# Side-chain swaps in a minibinder for a protein-tyrosine-phosphatase

The target is a protein-tyrosine-phosphatase from Chloroflexota.

Target sequence: MGLLAEEQTPAVLFVCTANICRSPMAAALFRSILKENGVDPTFWRIESAGTWATKGRPAAPEVVALLAARGMNLKAHRSRMLDQEMIKRFDLVITMETGHKEALQAEFRPSRERIYTLAELAGENGSVEDPMGGPPEAYTDAANEIERLLRLGLAEIISKTK

Starting binder: MRRRSRSERIRDFVEILEHYSRRLEGKVAEILRRHVEKYKRSGGRFDIEELYRDLRRELGEEAEFSKEKIERIWRNLQ

Folding the sequences together gives this model.
């Protein structure tokens, strides 16, 4: 019996601007949160991309250090730019900013129903601010905000990937 | 899905560039405004090569961008 459900790997794409801070951080935090909730993240496709990224850049050193202190390893992360082929492969596209969502919906209209901000999946409004160029606590604040929103939105995210 | 009008296409293009590349400064906004005005007066021909050259000239040391990204966005808004 080849049921369609057996062929469906839940797939989530986290999106920020450069794909070196918020979106790789969100992907790592989401894996950790899934584990905490008894969901094995290795059965998911959890990736990140940028709206305006240079291919092949590592995650920002501040992000690597921050997540390492939390037991997560981002050293293998390499940035990439979102494109049409990529967006088609995910059940859910989760943007850090409202402007990211609006722009992706305008550019990739057939995918518009699969694109959400992280905040709205958590039942809130707004964007996760970009910590780049800010003080060290801006990176911690972004990580804490992303984690908070992911926890609030976890059930909704799981529901939208089924 | 209905096709975009010319005015919708240029409006969406500007909004996308601004939202995608939020670290670009007011210089980019000025360059975009000039090219939008040219496009409106030209009857719908948008010179992406000229836009890229203007962006490169003004921002070469300070901004990351590629002509390919700009061309993709414009193409996807048809």
């Amino acid at each position: 019996m080849g049921l369609l459900a057996e062929e469906q790997t839940p797939a989530v794409l986290f999106v920020c601007t450069a794909n070196i801070c918020r979106s790789p951080m969100a992907a790592a935090l989401f894996r950790s949160i899934l584990k905490e909730n008894g969901v094995d993240p290795t059965f998911w496709r959890i990736e990140s991309a940028g709206t305006w990224a240079t291919k092949g850049r590592p995650a920002a050193p501040e992000v690597v250090a921050l997540l390492a202190a939390r037991g997560m390893n981002l050293k293998a992360h390499r940035s990439r730019m979102l494109d049409q082929e990529m967006i088609k492969r995910f059940d859910l596209v989760i943007t850090m900013e409202t402007g990211h969502k609006e722009a992706l919906q305008a550019e990739f209209r057939p995918s518009r129903e699969r694109i959400y901000t992280l905040a709205e999946l958590a039942g809130e409004n707004g964007s996760v601010e970009d910590p780049m160029g800010g003080p060290p606590e801006a990176y911690t604040d972004a990580a804490n905000e992303i984690e908070r929103l992911l926890r609030l939105g976890l059930a909704e995210i799981i529901s939208k990937t089924k | 899905m209905r096709r975009r009008s010319r005015s919708e296409r240029i409006r969406d293009f500007v909004e996308i560039l601004e939202h995608y590349s939020r670290r670009l400064e007011g210089k980019v906004a000025e360059i975009l405004r000039r090219h939008v005005e040219k496009y409106k007066r030209s009857g719908g021909r948008f010179d992406i090569e000229e836009l890229y050259r203007d962006l490169r000239r003004e921002l070469g040391e300070e901004a990351e961008f590629s002509k390919e990204k700009i061309e993709r966005i414009w193409r996807n808004l048809q």

Structures and outcomes alike are computed, with each swap's effect inferred from a model rather than measured.

## 1. Tyr20 to Lys

Tyr20, in the binder's first helix, lies against target Thr51, Trp52, Ala103 and Leu104 and hydrogen-bonds to Thr51 and Glu107. With lysine there, predicted affinity falls sharply. The binder shifts, and Lys20 forms a salt bridge with Glu107 but leaves Ala103 and Leu104. A charge pair probably cannot replace the ring's broad nonpolar surface.

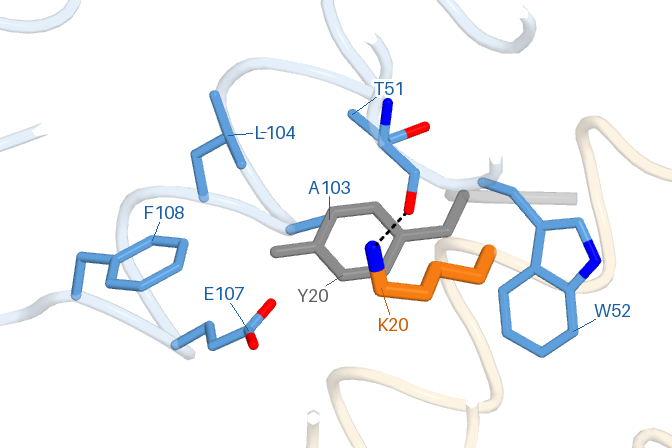
Tyr20 to Lys near Thr51, Trp52, Ala103, Leu104 and Glu107, with the old side chain gray, the new one orange and target residues blue. Only one of the repeated predictions is pictured each time, with dashes for its possible hydrogen bonds; the text goes by what most predictions agree on, which may be fewer bonds.

## 2. Leu17 to Arg

Leu17, also in the first helix, rests on target Trp52. The arginine variant is much less likely to bind, by the model. No reliable pose emerges, so one can only suspect that a long, charged side chain fits this nonpolar contact poorly.

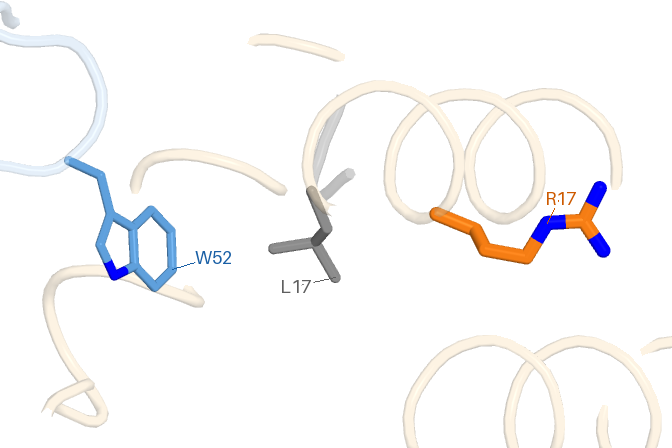
Leu17 to Arg beside target Trp52, with the variant overlaid on the earlier pose.

## 3. Met1 to Arg, Tyr20 to Arg

The binder's terminal Met1 touches target Arg109 and Pro110, while Tyr20 spans the patch from Trp52 to Glu107. The calculation strongly disfavors the pair and cannot place the binder with confidence. The result echoes lysine at position 20, though either swap could contribute.

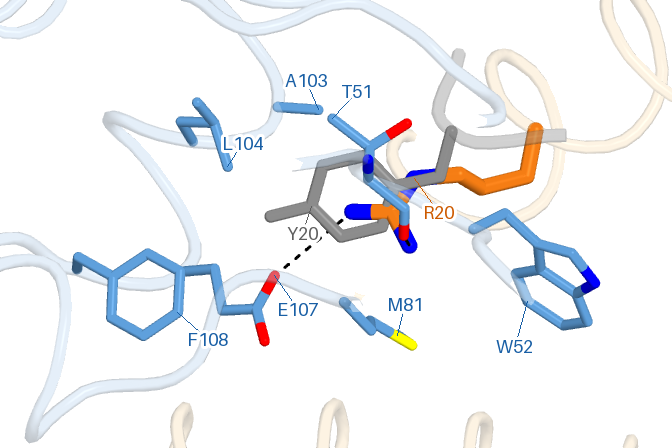
Tyr20 to Arg near target Thr51, Trp52, Ala103, Leu104 and Glu107.

## 4. Tyr20 to Glu, Phe65 to Tyr

Both binder rings contact target Trp52, Phe65 doing so from the fourth helix. Together these swaps are predicted to destabilize the complex. Glu20 keeps Thr51 and Trp52 but loses Ala103, Leu104 and Glu107, and Tyr65 moves from Trp52 to Thr54. Reduced nonpolar contact at either site could be responsible.

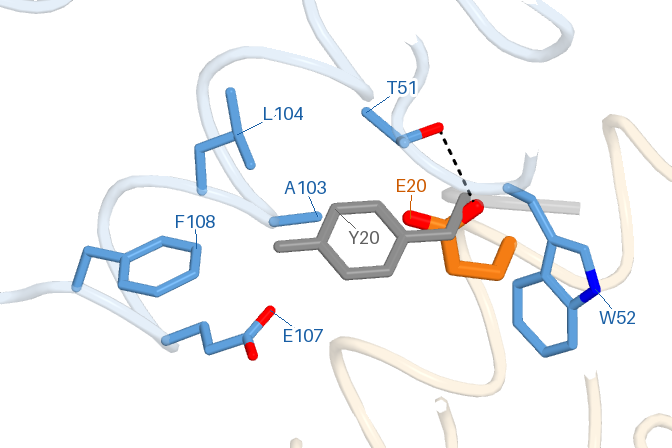
Tyr20 to Glu near target Thr51, Trp52, Ala103, Leu104 and Glu107.

## 5. Tyr20 to Trp, Phe65 to Val

The same two binder rings, which share target Trp52, give way to a larger aromatic and a small branched side chain. Predicted affinity is about level, and the incumbent stays. Although the pose shifts, Trp20 covers the same patch as tyrosine and hydrogen-bonds to Glu107, while Val65 touches Trp52 and Ala53. An aromatic ring at 20 and a nonpolar group at 65 seem to preserve what matters.

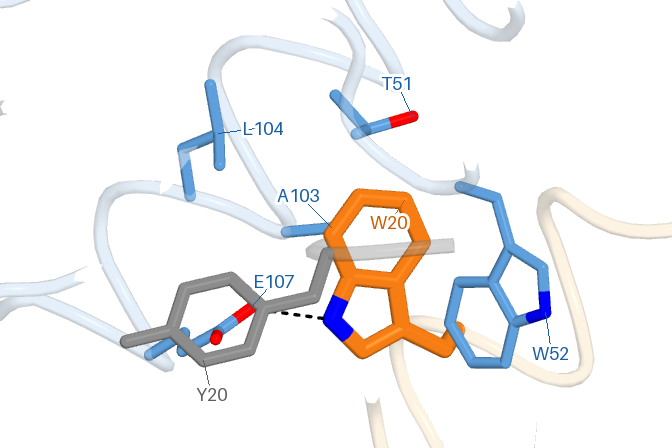
Tyr20 to Trp near target Thr51, Trp52, Ala103, Leu104 and Glu107, with the old binder overlaid on the new pose.

## 6. Arg2 to Asp, Ile73 to Lys

The backbone of binder Arg2 hydrogen-bonds to target Arg109, and Ile73, in the fourth helix, leans on target Glu107. This variant is disfavored by the calculation. Asp2 and Lys73 form salt bridges with those same partners, but the binder shifts and its Ile16 and Leu17 leave target Ala103 and Trp52. Salt bridges carry a cost in shed water and may not repay the lost packing.

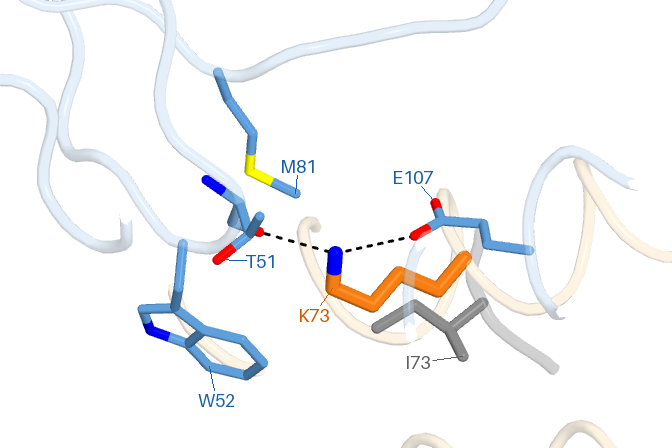
Ile73 to Lys near target Thr51, Trp52, Met81 and Glu107.

## 7. Arg23 to Glu, Ala29 to Pro

Neither Arg23 in the binder's first helix nor Ala29 in its second has a lasting contact with the target. The double swap is predicted to stabilize the complex and becomes the incumbent. Glu23 hydrogen-bonds to target Thr17, despite the like charge of target Glu97 nearby, while Pro29 makes no steady contact. In the shifted pose, binder Leu24 and Val28 meet Trp52 as Leu17 leaves it, and Phe65 reaches target Met81. The new hydrogen bond may help, as may proline's stiffening of the backbone, but their effects cannot be separated.

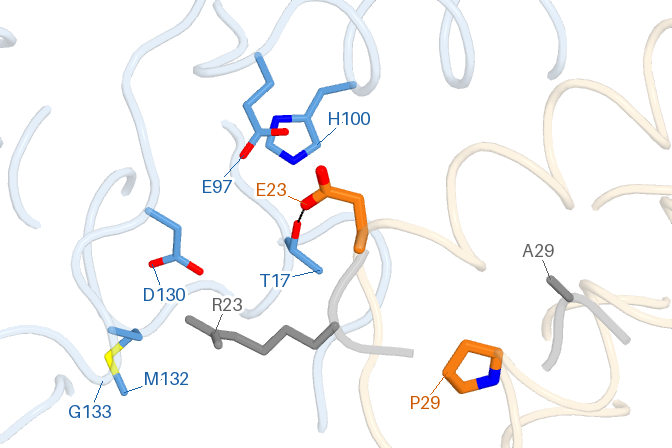
Arg23 to Glu and Ala29 to Pro, with target Thr17, Glu97, His100 and Asp130.

## 8. Arg4 to Lys, Val28 to Glu

Arg4, in the binder's opening loop, hydrogen-bonds to the backbone of target Ala106 and lies against Arg109. Binder Val28 touches target Trp52. Predicted affinity drops steeply from the incumbent's. Lys4 holds no steady contact, while Glu28 stays on Trp52 and adds a hydrogen bond. Losing the loop's attachment or crowding a charge against the ring could each be costly.

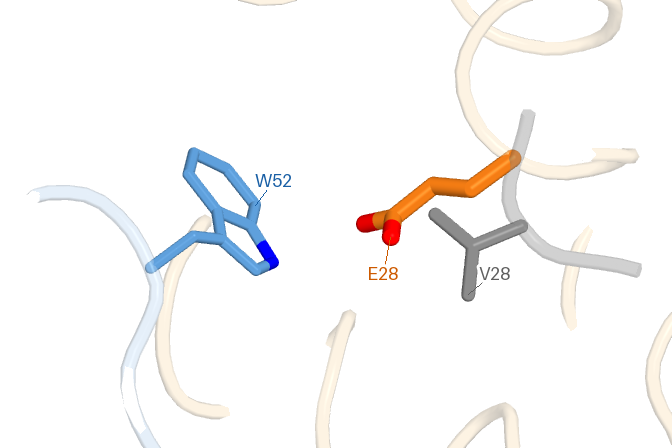
Val28 to Glu beside target Trp52.

## 9. Phe65 to Gln

Binder Phe65 now sits against target Trp52 and Met81. By the model, glutamine makes binding less likely. It only grazes Ala53 and Thr54, and binder Val28 also loses Trp52. This single swap supports the idea that position 65 needs a nonpolar side chain.

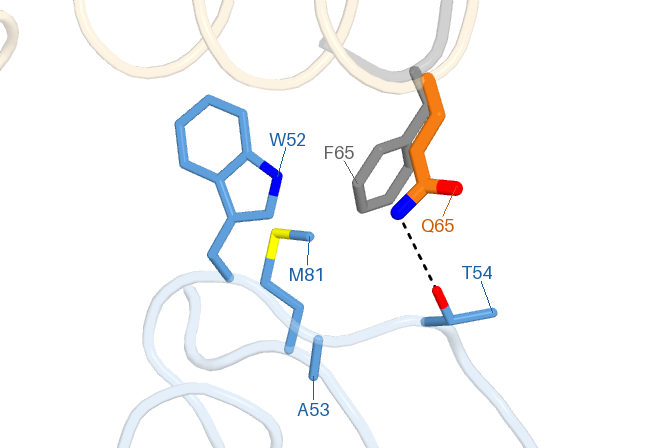
Phe65 to Gln near target Trp52, Ala53, Thr54 and Met81.

## 10. Ile73 to Lys, Asn76 to Arg

Both fourth-helix residues contact target Glu107, Asn76 with a hydrogen bond. The calculation disfavors the combination. Both new side chains form salt bridges with Glu107, and Arg76 also reaches target Gln84 and Phe108. However, binder Val28 loses Trp52 and Phe65 loses Met81. As in trial 6, added charge pairs may not make up for lost packing.

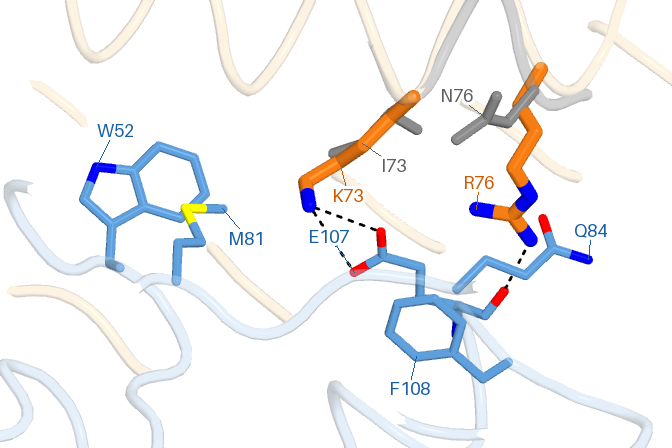
Ile73 to Lys and Asn76 to Arg near target Trp52, Gln84, Glu107 and Phe108, with the old binder overlaid on the new pose.

## 11. Ile16 to Arg, His19 to Phe

These first-helix residues face a target helix, Ile16 at Ala103 and Ala106, and His19 at Gly99, His100 and Ala103. The swaps are predicted to destabilize the complex severely. No dependable pose remains to explain why, though a surface of alanine and glycine may accommodate bulkier partners poorly.

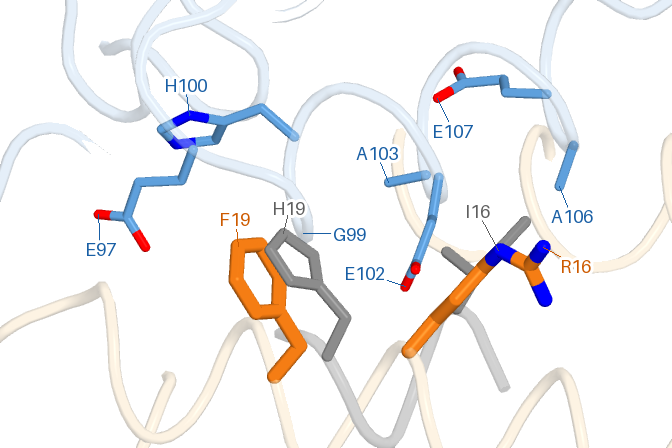
Ile16 to Arg and His19 to Phe near target Gly99, His100, Ala103 and Ala106.

## 12. Arg4 to Gln, Glu23 to Asp

Binder Arg4 contacts target Ala106 and Arg109, and Glu23 hydrogen-bonds to target Thr17. Predicted affinity falls. Gln4 loses the loop's contacts, as lysine did. Asp23 trades Thr17 for Gly99 and the backbone of His100, still near Glu97. One carbon shorter, it may be unable to reach Thr17, though the loop swap could matter as much.

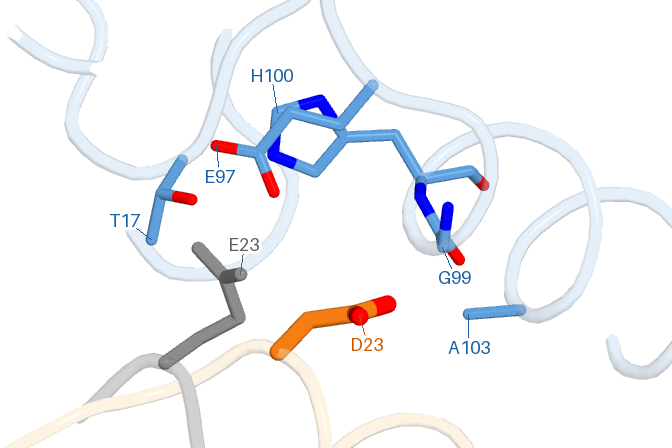
Glu23 to Asp near target Thr17, Glu97, Gly99 and His100.

## 13. Glu23 to His, Ser66 to Leu

Binder Glu23 bonds to target Thr17, while Ser66, in the fourth helix, just brushes target Trp52. The model finds this variant far less likely to bind. Leu66 settles against Trp52, but His23 has only glancing contact with Thr17, Glu97 and Asp130. The missing hydrogen bond is a plausible cause, although leucine's bulk cannot be excluded.

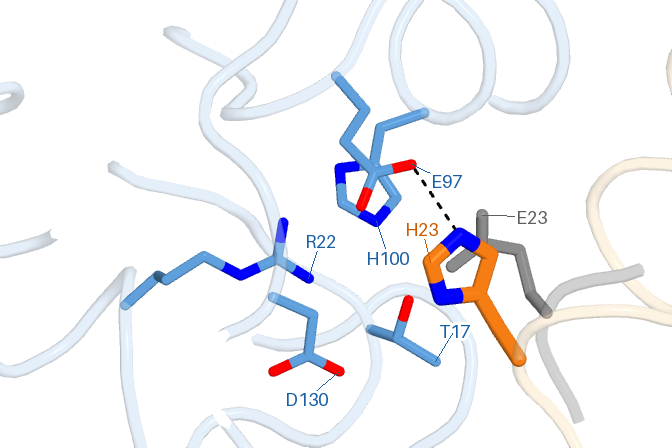
Glu23 to His near target Thr17, Glu97, His100 and Asp130.

## 14. Leu24 to Val

Leu24, in the loop after the binder's first helix, lies on target Trp52. Valine is disfavored by the calculation. It still touches Trp52, so the contacts offer no clear explanation, but its shorter side chain may cover the ring less fully.

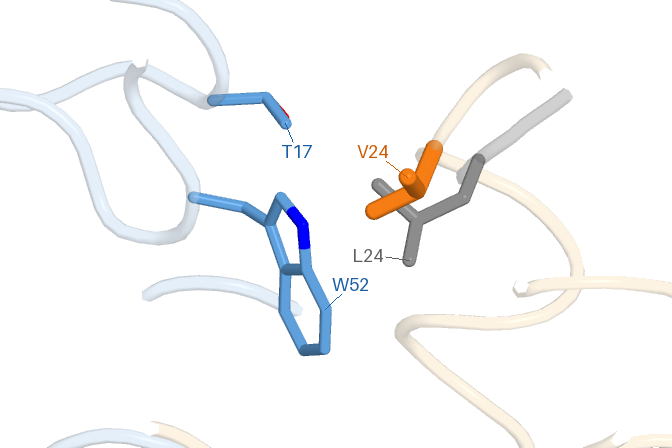
Leu24 to Val near target Thr17 and Trp52.

## 15. Met1 to Trp

Met1, at the binder's tip, touches target Arg109 and Pro110. Predicted affinity rises with tryptophan, and this variant becomes the incumbent, retaining Glu23 and Pro29. Trp1 has no persistent contact with the target, so its own interactions do not account for the gain.

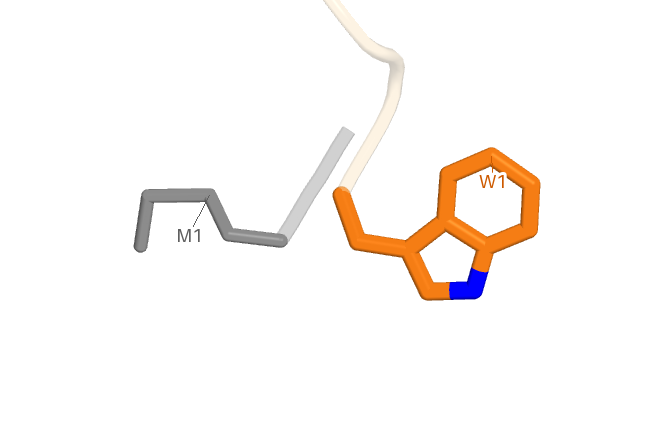
Met1 to Trp, with the old binder overlaid on the new pose and no target residue close enough to draw.

## 16. Phe65 to Gln

In the new incumbent, Phe65 contacts target Trp52, Ala53 and Met81. Glutamine is predicted to destabilize this complex greatly. Gln65 makes no lasting contact, and the first helix changes partners, with binder Tyr20 losing its hydrogen bond to target Glu107. Nonpolar packing at 65 may help keep the whole binder seated.

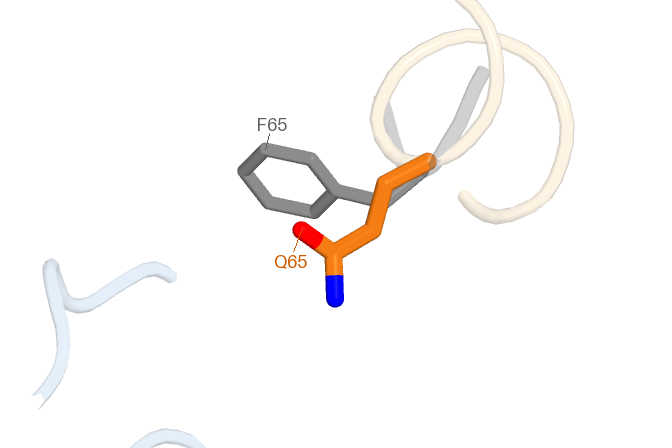
Phe65 to Gln, with the old binder overlaid on the new pose and no target residue close enough to draw.

## 17. Ile73 to Met

Binder Ile73 rests against target Glu107. With methionine, predicted affinity is essentially unchanged, and the incumbent stands. Met73 keeps Glu107 and also reaches Trp52. The site seems to accept another nonpolar shape without rewarding the extra reach.

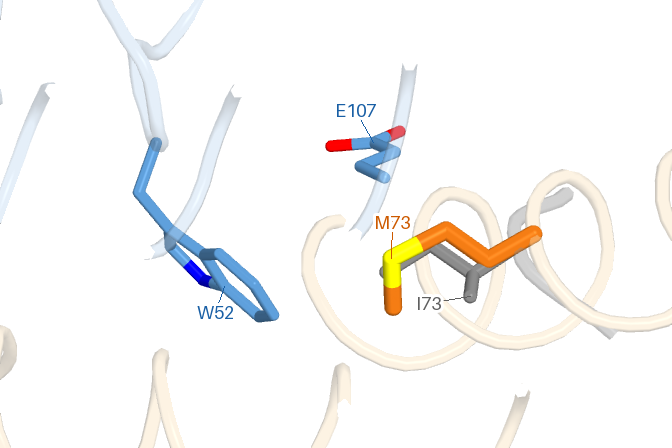
Ile73 to Met beside target Trp52 and Glu107.

## What the target wants from a binder

The best design combines Arg23 to Glu, Ala29 to Pro and Met1 to Trp. It has a confidently modelled interface and is far more likely to bind than the starting design, by the model.

Final binder: WRRRSRSERIRDFVEILEHYSRELEGKVPEILRRHVEKYKRSGGRFDIEELYRDLRRELGEEAEFSKEKIERIWRNLQ

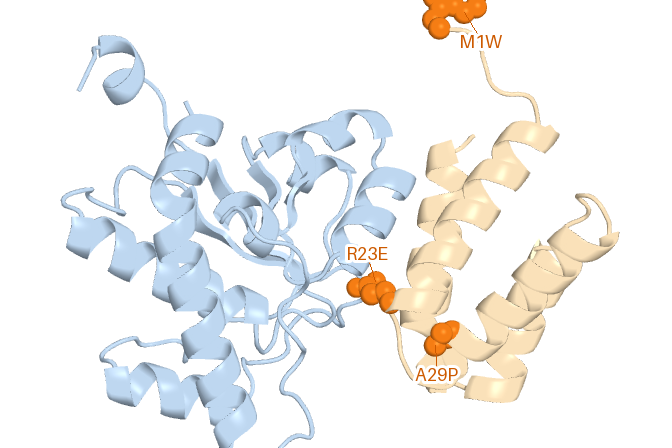
The final complex, with the target pale blue, the binder pale orange and side chains that differ from the start as orange spheres.

The predictions favor a close, largely nonpolar fit around target Trp52, which binder Tyr20, Leu24, Phe65, Ser66, Lys69 and Ile70 surround. They favor an aromatic ring with a hydrogen-bond donor at 20, leucine over valine at 24, and nonpolar side chains at 65 and 73.

Along the target helix from Glu102 to Glu107, they support keeping binder Ile16 and His19. Glutamate at 23 is in the best design, hydrogen-bonding to target Thr17, Thr51 and His100, although no trial isolates its effect. Further modelled polar links join binder Lys69 to Glu107, Asp12 to Arg109 and Asn76 to Gln84. Trp1 and Pro29 are retained without a direct role at the interface.

The calculations argue against charges in place of the nonpolar residues around Trp52, glutamine at 65 and, less certainly, replacing binder Arg4. Above all, they disfavor salt bridges to target Glu107 that come at the expense of packing.